A minibinder against a Strongyloidea galectin

The binder covers a patch of strands and adjoining loops on a Strongyloidea galectin, a surface that mixes acidic and basic side chains with a tyrosine. The binder has 67 residues and meets this patch through its first and third helices. All structures and binding outcomes here are computed, and none is measured.

Target sequence: MGRSAMHLTSLGIVGPVPYESGLAGEGLSPGKSLYLYGMPEKKGKRFHINILKKNGDIALHFNPRFDEKAVVRNSLISNEWGNEEREGKMPFEKAVGFDLEIKNEDYAFQIMVNGERFASYAHRLEPHELNGLQIGGDVEITGIQLH

Starting binder: MRRRRDFTEDEIQRLVIEAVRAAGGDERRFRERFQRLRKNFDPDGAEYLQALFENFKRLFRRRAERQ

A model of the two together, with the target as the first chain:
Amino acid sequence: MGRSAMHLTSLGIVGPVPYESGLAGEGLSPGKSLYLYGMPEKKGKRFHINILKKNGDIALHFNPRFDEKAVVRNSLISNEWGNEEREGKMPFEKAVGFDLEIKNEDYAFQIMVNGERFASYAHRLEPHELNGLQIGGDVEITGIQLH
Amino acid sequence: MRRRRDFTEDEIQRLVIEAVRAAGGDERRFRERFQRLRKNFDPDGAEYLQALFENFKRLFRRRAERQ
């Protein structure tokens, strides 16, 4: 994967998960995108990316599930999960590198996989101060950029 | 009750976001626009739509509480 070097992030080259880091400055604020480059494990079942507020609420839980052939999206607010969103064809393939962009906009996240629009996710939390990032499950991440 | 029943999650989000934008930060105007939108849905098929409404209503209130 020949993507640009990181610009606005404190994140460096990452390896096996679980991975947790803070996002620099104002975090993933409206107008910015989080870019993730990685590859699902050959025999993996699921992986997830969490974008969090400081208080631990999860603004976006993005959870590809190969064992259910769905990408589950949800939010954790005050320790309660909301309604799951599941529509859309699975855009990830085991053992195949991917390019994931999560763009924060005023009213929704826009999610692109391998340059193609996958889904929108309407905000359930105020979309500022999104300074936490967690990555877990059956995935290897090779690059992270915030720009 | 309108007869269009096959909205995707993406379409529902777009419709609600349009109502939010048109409301211009005014919760009452948003509620009015949402009530008109809801008429296009069967009562049993509007759970996701209603959840989006409650989420944006909460966001309006949080914004109004910031001094």
């Amino acid at each position: 994967m020949g993507r640009s070097a990181m610009h606005l992030t404190s994140l460096g080259i990452v390896g096996p998960v679980p991975y947790e880091s803070g996002l620099a400055g104002e975090g993933l604020s409206p107008g910015k995108s989080l870019y993730l480059y990685g590859m699902p494990e050959k025999k993996g079942k699921r992986f997830h990316i969490n974008i969090l507020k400081k208080n631990g609420d999860i603004a976006l839980h993005f959870n590809p599930r190969f064992d259910e052939k769905a990408v589950v999206r949800n939010s954790l607010i005050s320790n309660e999960w909301g309604n799951e969103e599941r529509e859309g064809k699975m855009p990830f393939e085991k053992a195949v590198g991917f390019d994931l962009e999560i763009k924060n906009e005023d009213y929704a996240f826009q999610i692109m996989v391998n340059g193609e629009r996958f889904a929108s996710y309407a905000h359930r939390l105020e979309p500022h101060e999104l300074n936490g990032l967690q990555i877990g499950g059956d995935v290897e991440i090779t690059g992270i950029q915030l720009h | 009750m309108r007869r269009r029943r096959d909205f995707t999650e993406d379409e529902i989000q777009r419709l609600v976001i349009e109502a939010v934008r048109a409301a211009g930060g005014d919760e009452r105007r948003f509620r009015e626009r949402f009530q008109r939108l809801r008429k296009n849905f069967d009562p049993d098929g509007a759970e996701y739509l209603q959840a989006l409404f409650e989420n944006f209503k909460r966001l309006f209130r949080r914004r109004a509480e910031r001094q």

Each step mutates the working design, the best binder so far, and is compared with it. Residues numbered up to 67 belong to the binder, and higher numbers to the target.

Step 1 introduces E9K and N55D, which are predicted to lower affinity. In helix 1, E9 forms a salt bridge with target R73 and lies near E85 and E87, while N55 in helix 3 rests against R124. The new charges look complementary to those glutamates and to R124, yet the variant finds no reliable binding position. Loss of the bridge may contribute. Both mutations are dropped.

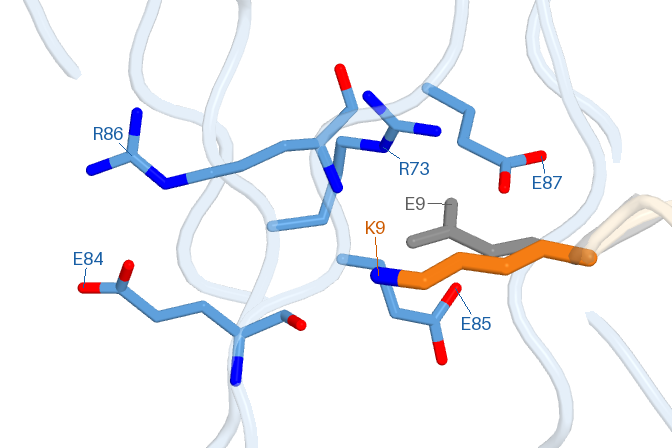
E9K overlaid on the earlier pose near target R73, E85 and E87, with the old side chain gray, the new one orange and target residues blue. Only one of the repeated predictions is pictured each time, with dashes for its possible hydrogen bonds; the text goes by what most predictions agree on, which may be fewer bonds.

Step 2 makes Q13T, and the modelled complex appears about as stable as the working design. Q13, in helix 1, hydrogen bonds to target E85 and the backbone of S120, Y121 and A122. The shorter threonine only touches S120 and A122, and E9 loses its bridge to R73. New contacts, including binder I17 with target A108, may compensate. Q13 stays.

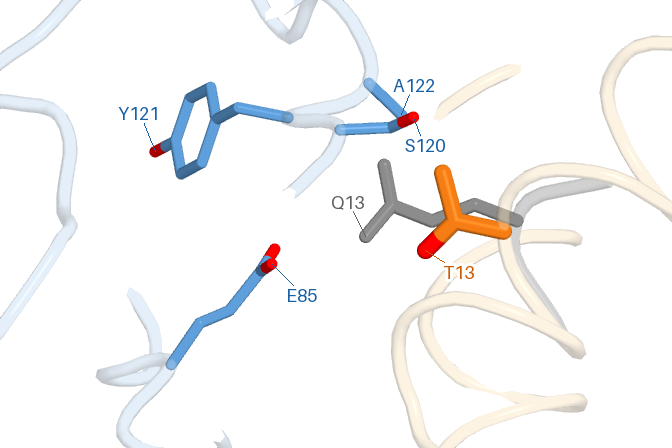
Q13T beside target E85, S120, Y121 and A122.

In step 3, E9D, D10V and F56Y together are predicted to be detrimental to binding. No dependable pose emerges. Aspartate shortens the reach toward target R73, valine cannot make the D10 salt bridge to R117, and tyrosine adds a hydroxyl where F56 of helix 3 meets Y107 and A122. Any of these could be responsible, and none is kept.

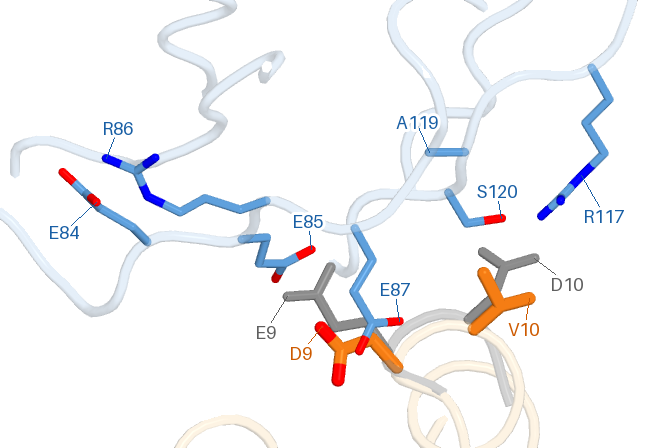
E9D and D10V overlaid on the earlier pose near target E85, E87, R117 and S120.

In step 4, the model suggests that R21Y with L59W hinders recognition of the target. R21 in helix 1 lies against target Y107, and L59 in helix 3 against H123, L125 and E126. The variant cannot be placed with confidence, perhaps because the rigid rings fit poorly there. The pair is discarded.

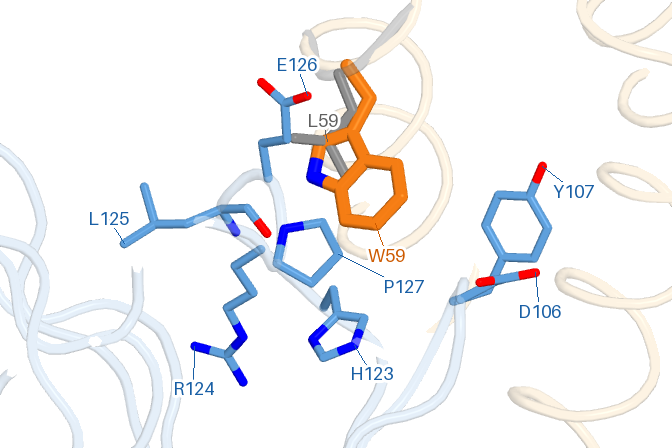
L59W beside target Y107 and the stretch from H123 to P127.

For the F56L variant of step 5, the interface is predicted to bind worse. Leucine remains hydrophobic but offers less surface than the ring that touches target Y107 and A122. The pose becomes uncertain, so the cause cannot be read from contacts. The working design is unchanged.

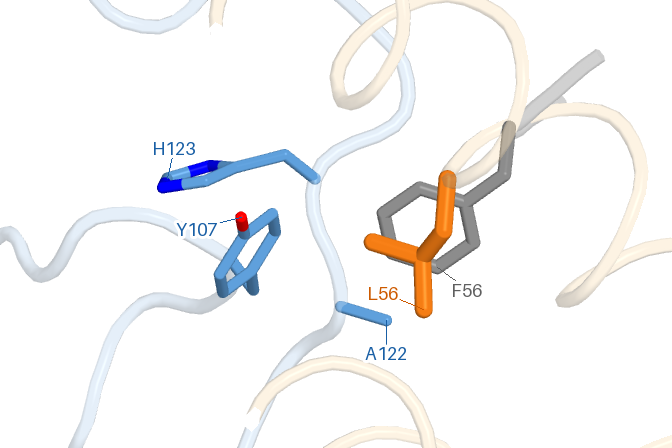
F56L beside target Y107, A122 and H123.

Step 6 evaluates Q13R, L52Q and R66F, and the result is expected to be a looser binder. Arginine replaces the glutamine that bonds to the target backbone, L52 in helix 3 turns polar where it grazes A122, and phenylalanine cannot form the R66 salt bridge to E126. With no settled pose, the effects cannot be separated. All are dropped.

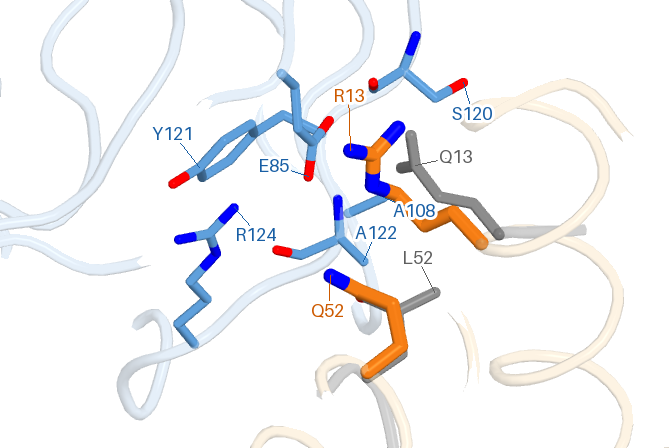
Q13R and L52Q overlaid on the earlier pose near target E85, S120, A122 and R124.

Step 7 introduces E9Q and V20A, which are predicted to raise affinity. Q9 gives up the bridge to target R73 but keeps its backbone hydrogen bond to E87, and no longer holds a negative charge beside E85 and E87. A20, in helix 1, still touches Y107, while binder I17 moves from Y107 to A108 and A122. Relief of repulsion and a better seating of the helix are both plausible explanations. The pair enters the working design.

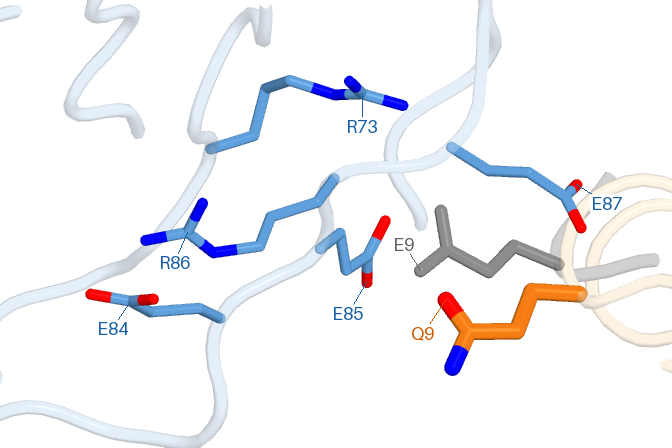
E9Q beside target R73, E85, R86 and E87.

Carrying M1Q in step 8, the complex is computed to be about as stable as the working design. Neither residue at this terminal loop position makes a lasting contact with the target, which probably explains the indifference. M1 stays.

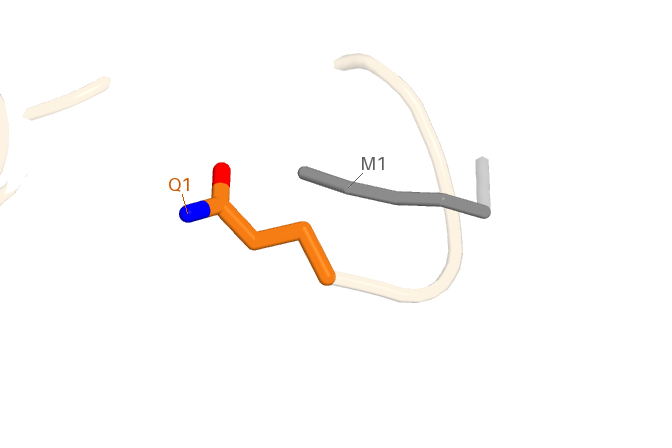
M1Q with the old binder overlaid on the new pose, and no target residue close enough to draw.

In step 9, Y48K with L59V is predicted to be detrimental. Y48, in helix 3, touches and hydrogen bonds to target E85, whereas lysine makes no steady contact despite its opposite charge. V59 keeps H123 and picks up Y107 but leaves R124 and L125, and binder R63 loses its bridge to E126. Thinner contact at both sites may account for the result. Neither is kept.

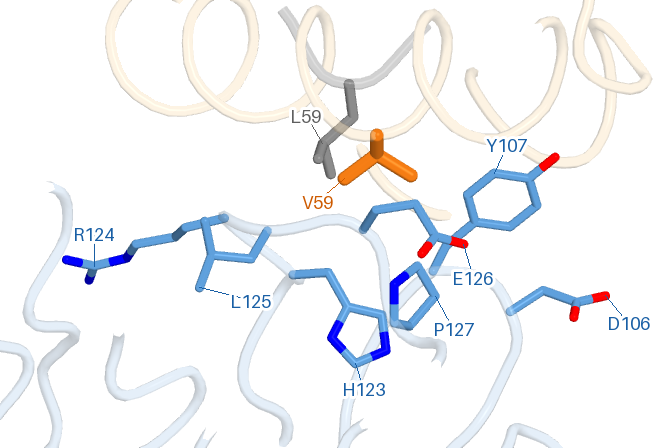
L59V beside target Y107, H123, R124 and L125.

In step 10, the model suggests that R5G, N55D and F56L together hinder recognition. Loop residue R5 has no lasting target contact, N55 only brushes H123 and R124, and F56 meets Y107 and A122. The variant has no reliable placement. N55D is shared with step 1, which casts suspicion on it without isolating it. The set is discarded.

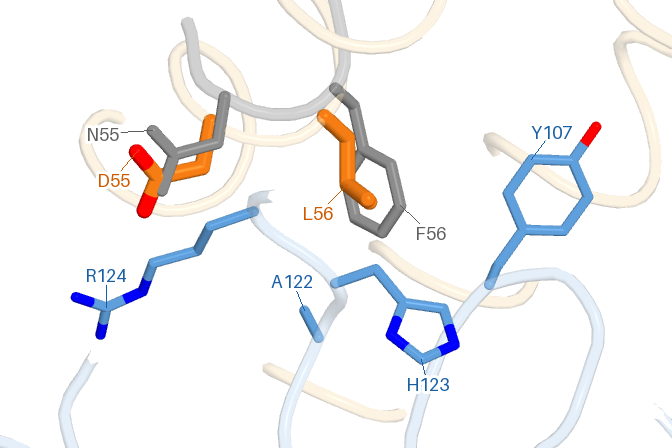
F56L and N55D beside target Y107, A122, H123 and R124.

For step 11, with F56L alone, the interface is predicted to bind better. L56 keeps target Y107 but loses A122, and binder L59 leaves H123 and R124, so the contacts do not explain the gain. The contrast with step 5 suggests that leucine depends on E9Q, V20A or both, and the contrast with step 10 implicates R5G or N55D in that loss. F56L is carried forward.

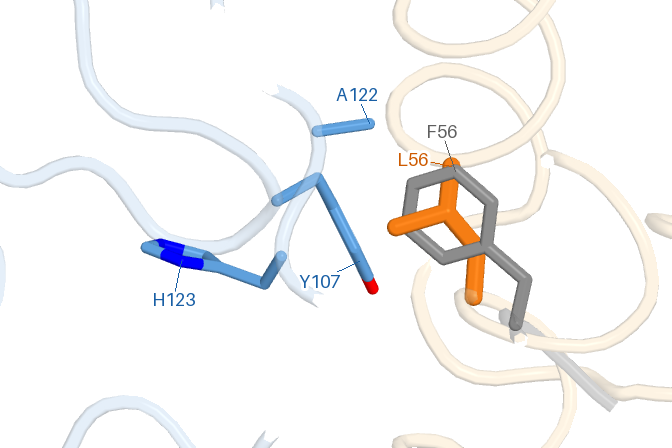
F56L beside target Y107, A122 and H123.

Step 12 evaluates L59E, and the result is expected to be a far looser binder. L59 now rests against target E126, so glutamate would replace a nonpolar contact with a like charge. That repulsion may be why no credible pose is found. L59 stays.

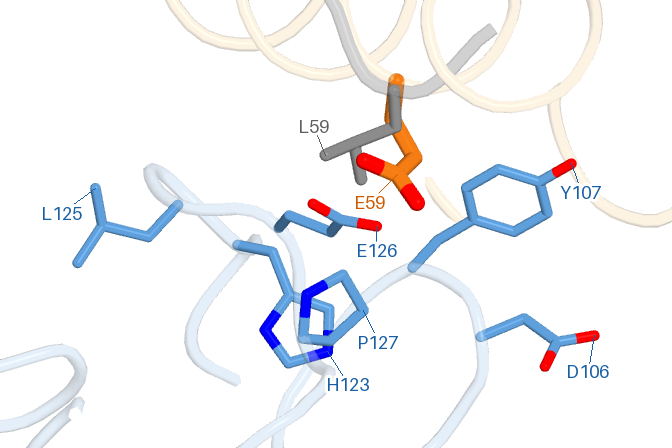
L59E beside target D106, Y107, H123 and E126.

Step 13 introduces R21E and Y48F, which are predicted to raise affinity. E21 keeps the contact with target Y107, although it brings a like charge near E105. F48 still lies against E85 without the hydrogen bond, suggesting that the ring matters more than the hydroxyl. Elsewhere, binder L56 regains A122 and R63 hydrogen bonds to Y107, and these shifts may underlie the gain. Both mutations are carried forward.

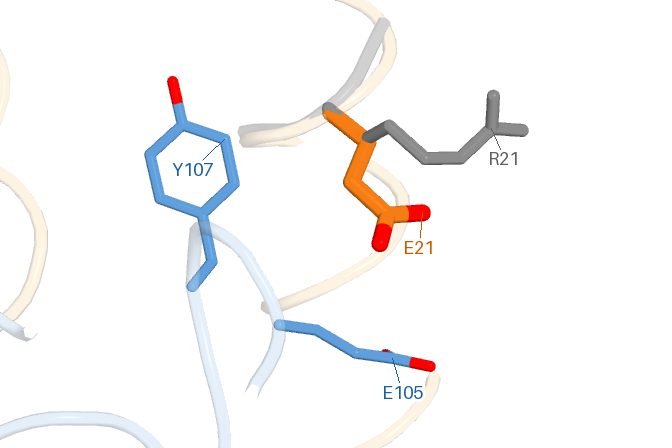
R21E beside target E105 and Y107.

Carrying F60W in step 14, the modelled complex appears far less stable than the working design. Both rings reach target Y107 from helix 3. With tryptophan, binder L59 gains L125, but L56 loses H123 and R63 loses its bond to Y107. The larger ring may push its neighbors out of place. It is not kept.

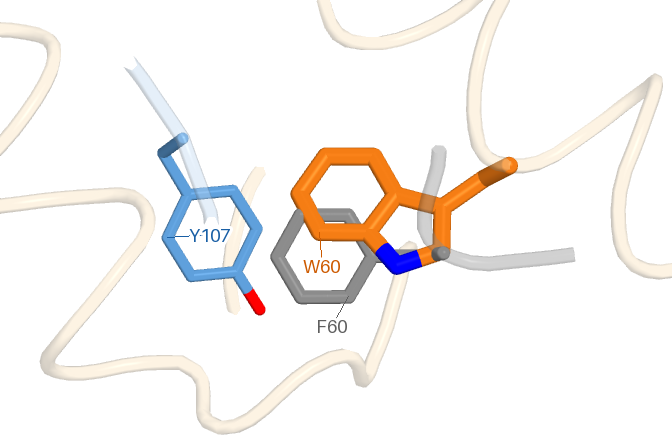
F60W beside target Y107.

In step 15, Q13T, A22K and F60V together are predicted to be beneficial. T13 gives up the glutamine's hydrogen bonds but still touches target S120, and binder D10 gains a bond to that residue's backbone. K22, in helix 1, makes no steady target contact, and V60 retains Y107. Binder L59 regains H123, and R62 forms a salt bridge with E126. Smaller side chains may let the helices settle, though no single mutation can be credited. All are carried forward.

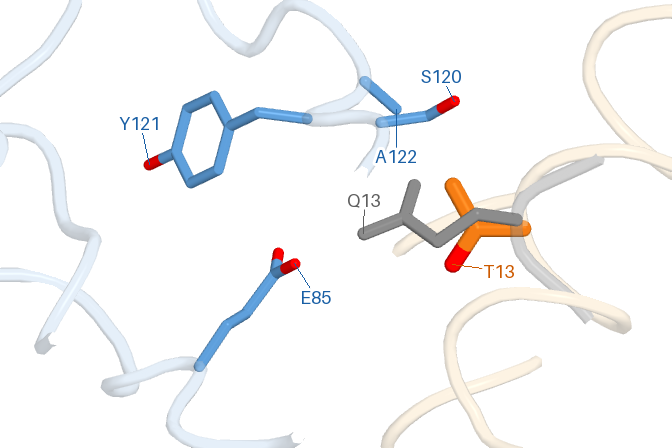
Q13T beside target E85, S120, Y121 and A122.

In step 16, the model suggests that T8V, R14K and A20P strongly hinder recognition. Loop residue T8 only skims target E87, and lysine preserves the like charge that R14 of helix 1 holds against R117. Proline is the likeliest culprit, since it would disrupt that helix beside Y107, but the pose is too uncertain to confirm this. All are dropped.

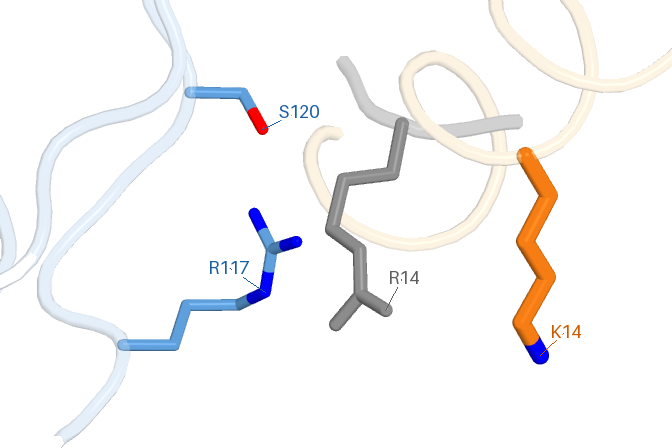
R14K overlaid on the earlier pose near target R117 and S120.

The best design is that of step 15, which carries E9Q, Q13T, V20A, R21E, A22K, Y48F, F56L and F60V. It has a confidently modelled interface and is predicted to bind far better than the starting binder.

Final binder: MRRRRDFTQDEITRLVIEAAEKAGGDERRFRERFQRLRKNFDPDGAEFLQALFENLKRLVRRRAERQ

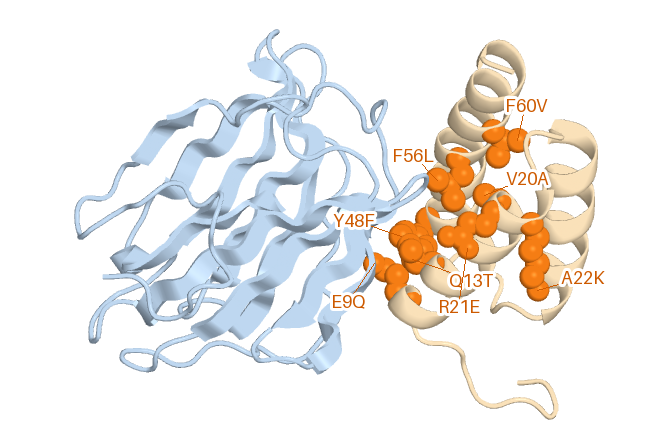
The final complex, with the target pale blue, the binder pale orange and side chains that differ from the start as orange spheres.

The predictions favor a binder that surrounds target Y107 with modest nonpolar side chains, here A20, L56, L59 and V60, joined by E21. Leucine at 56 is favored only once Q9 and A20 are present. Along helix 1, neutral Q9 and the backbone of D10 engage target E87, D10 and T13 meet S120, and I17 covers A108. Along helix 3, an aromatic ring at 48 lies on target E85, N55 meets R124, and arginines at 62 and 66 pair with E126.

The clearest things to avoid are an acid at binder position 59 and tryptophan at 60. Proline at 20, aspartate at 55, lysine at 48 and replacing L59 with tryptophan or valine are also suspect, though each is seen only alongside other mutations. Charge matching alone is a poor guide, since lysines introduced near target E85 appear only in designs predicted to bind worse, while like charges beside E105 and R117 are tolerated.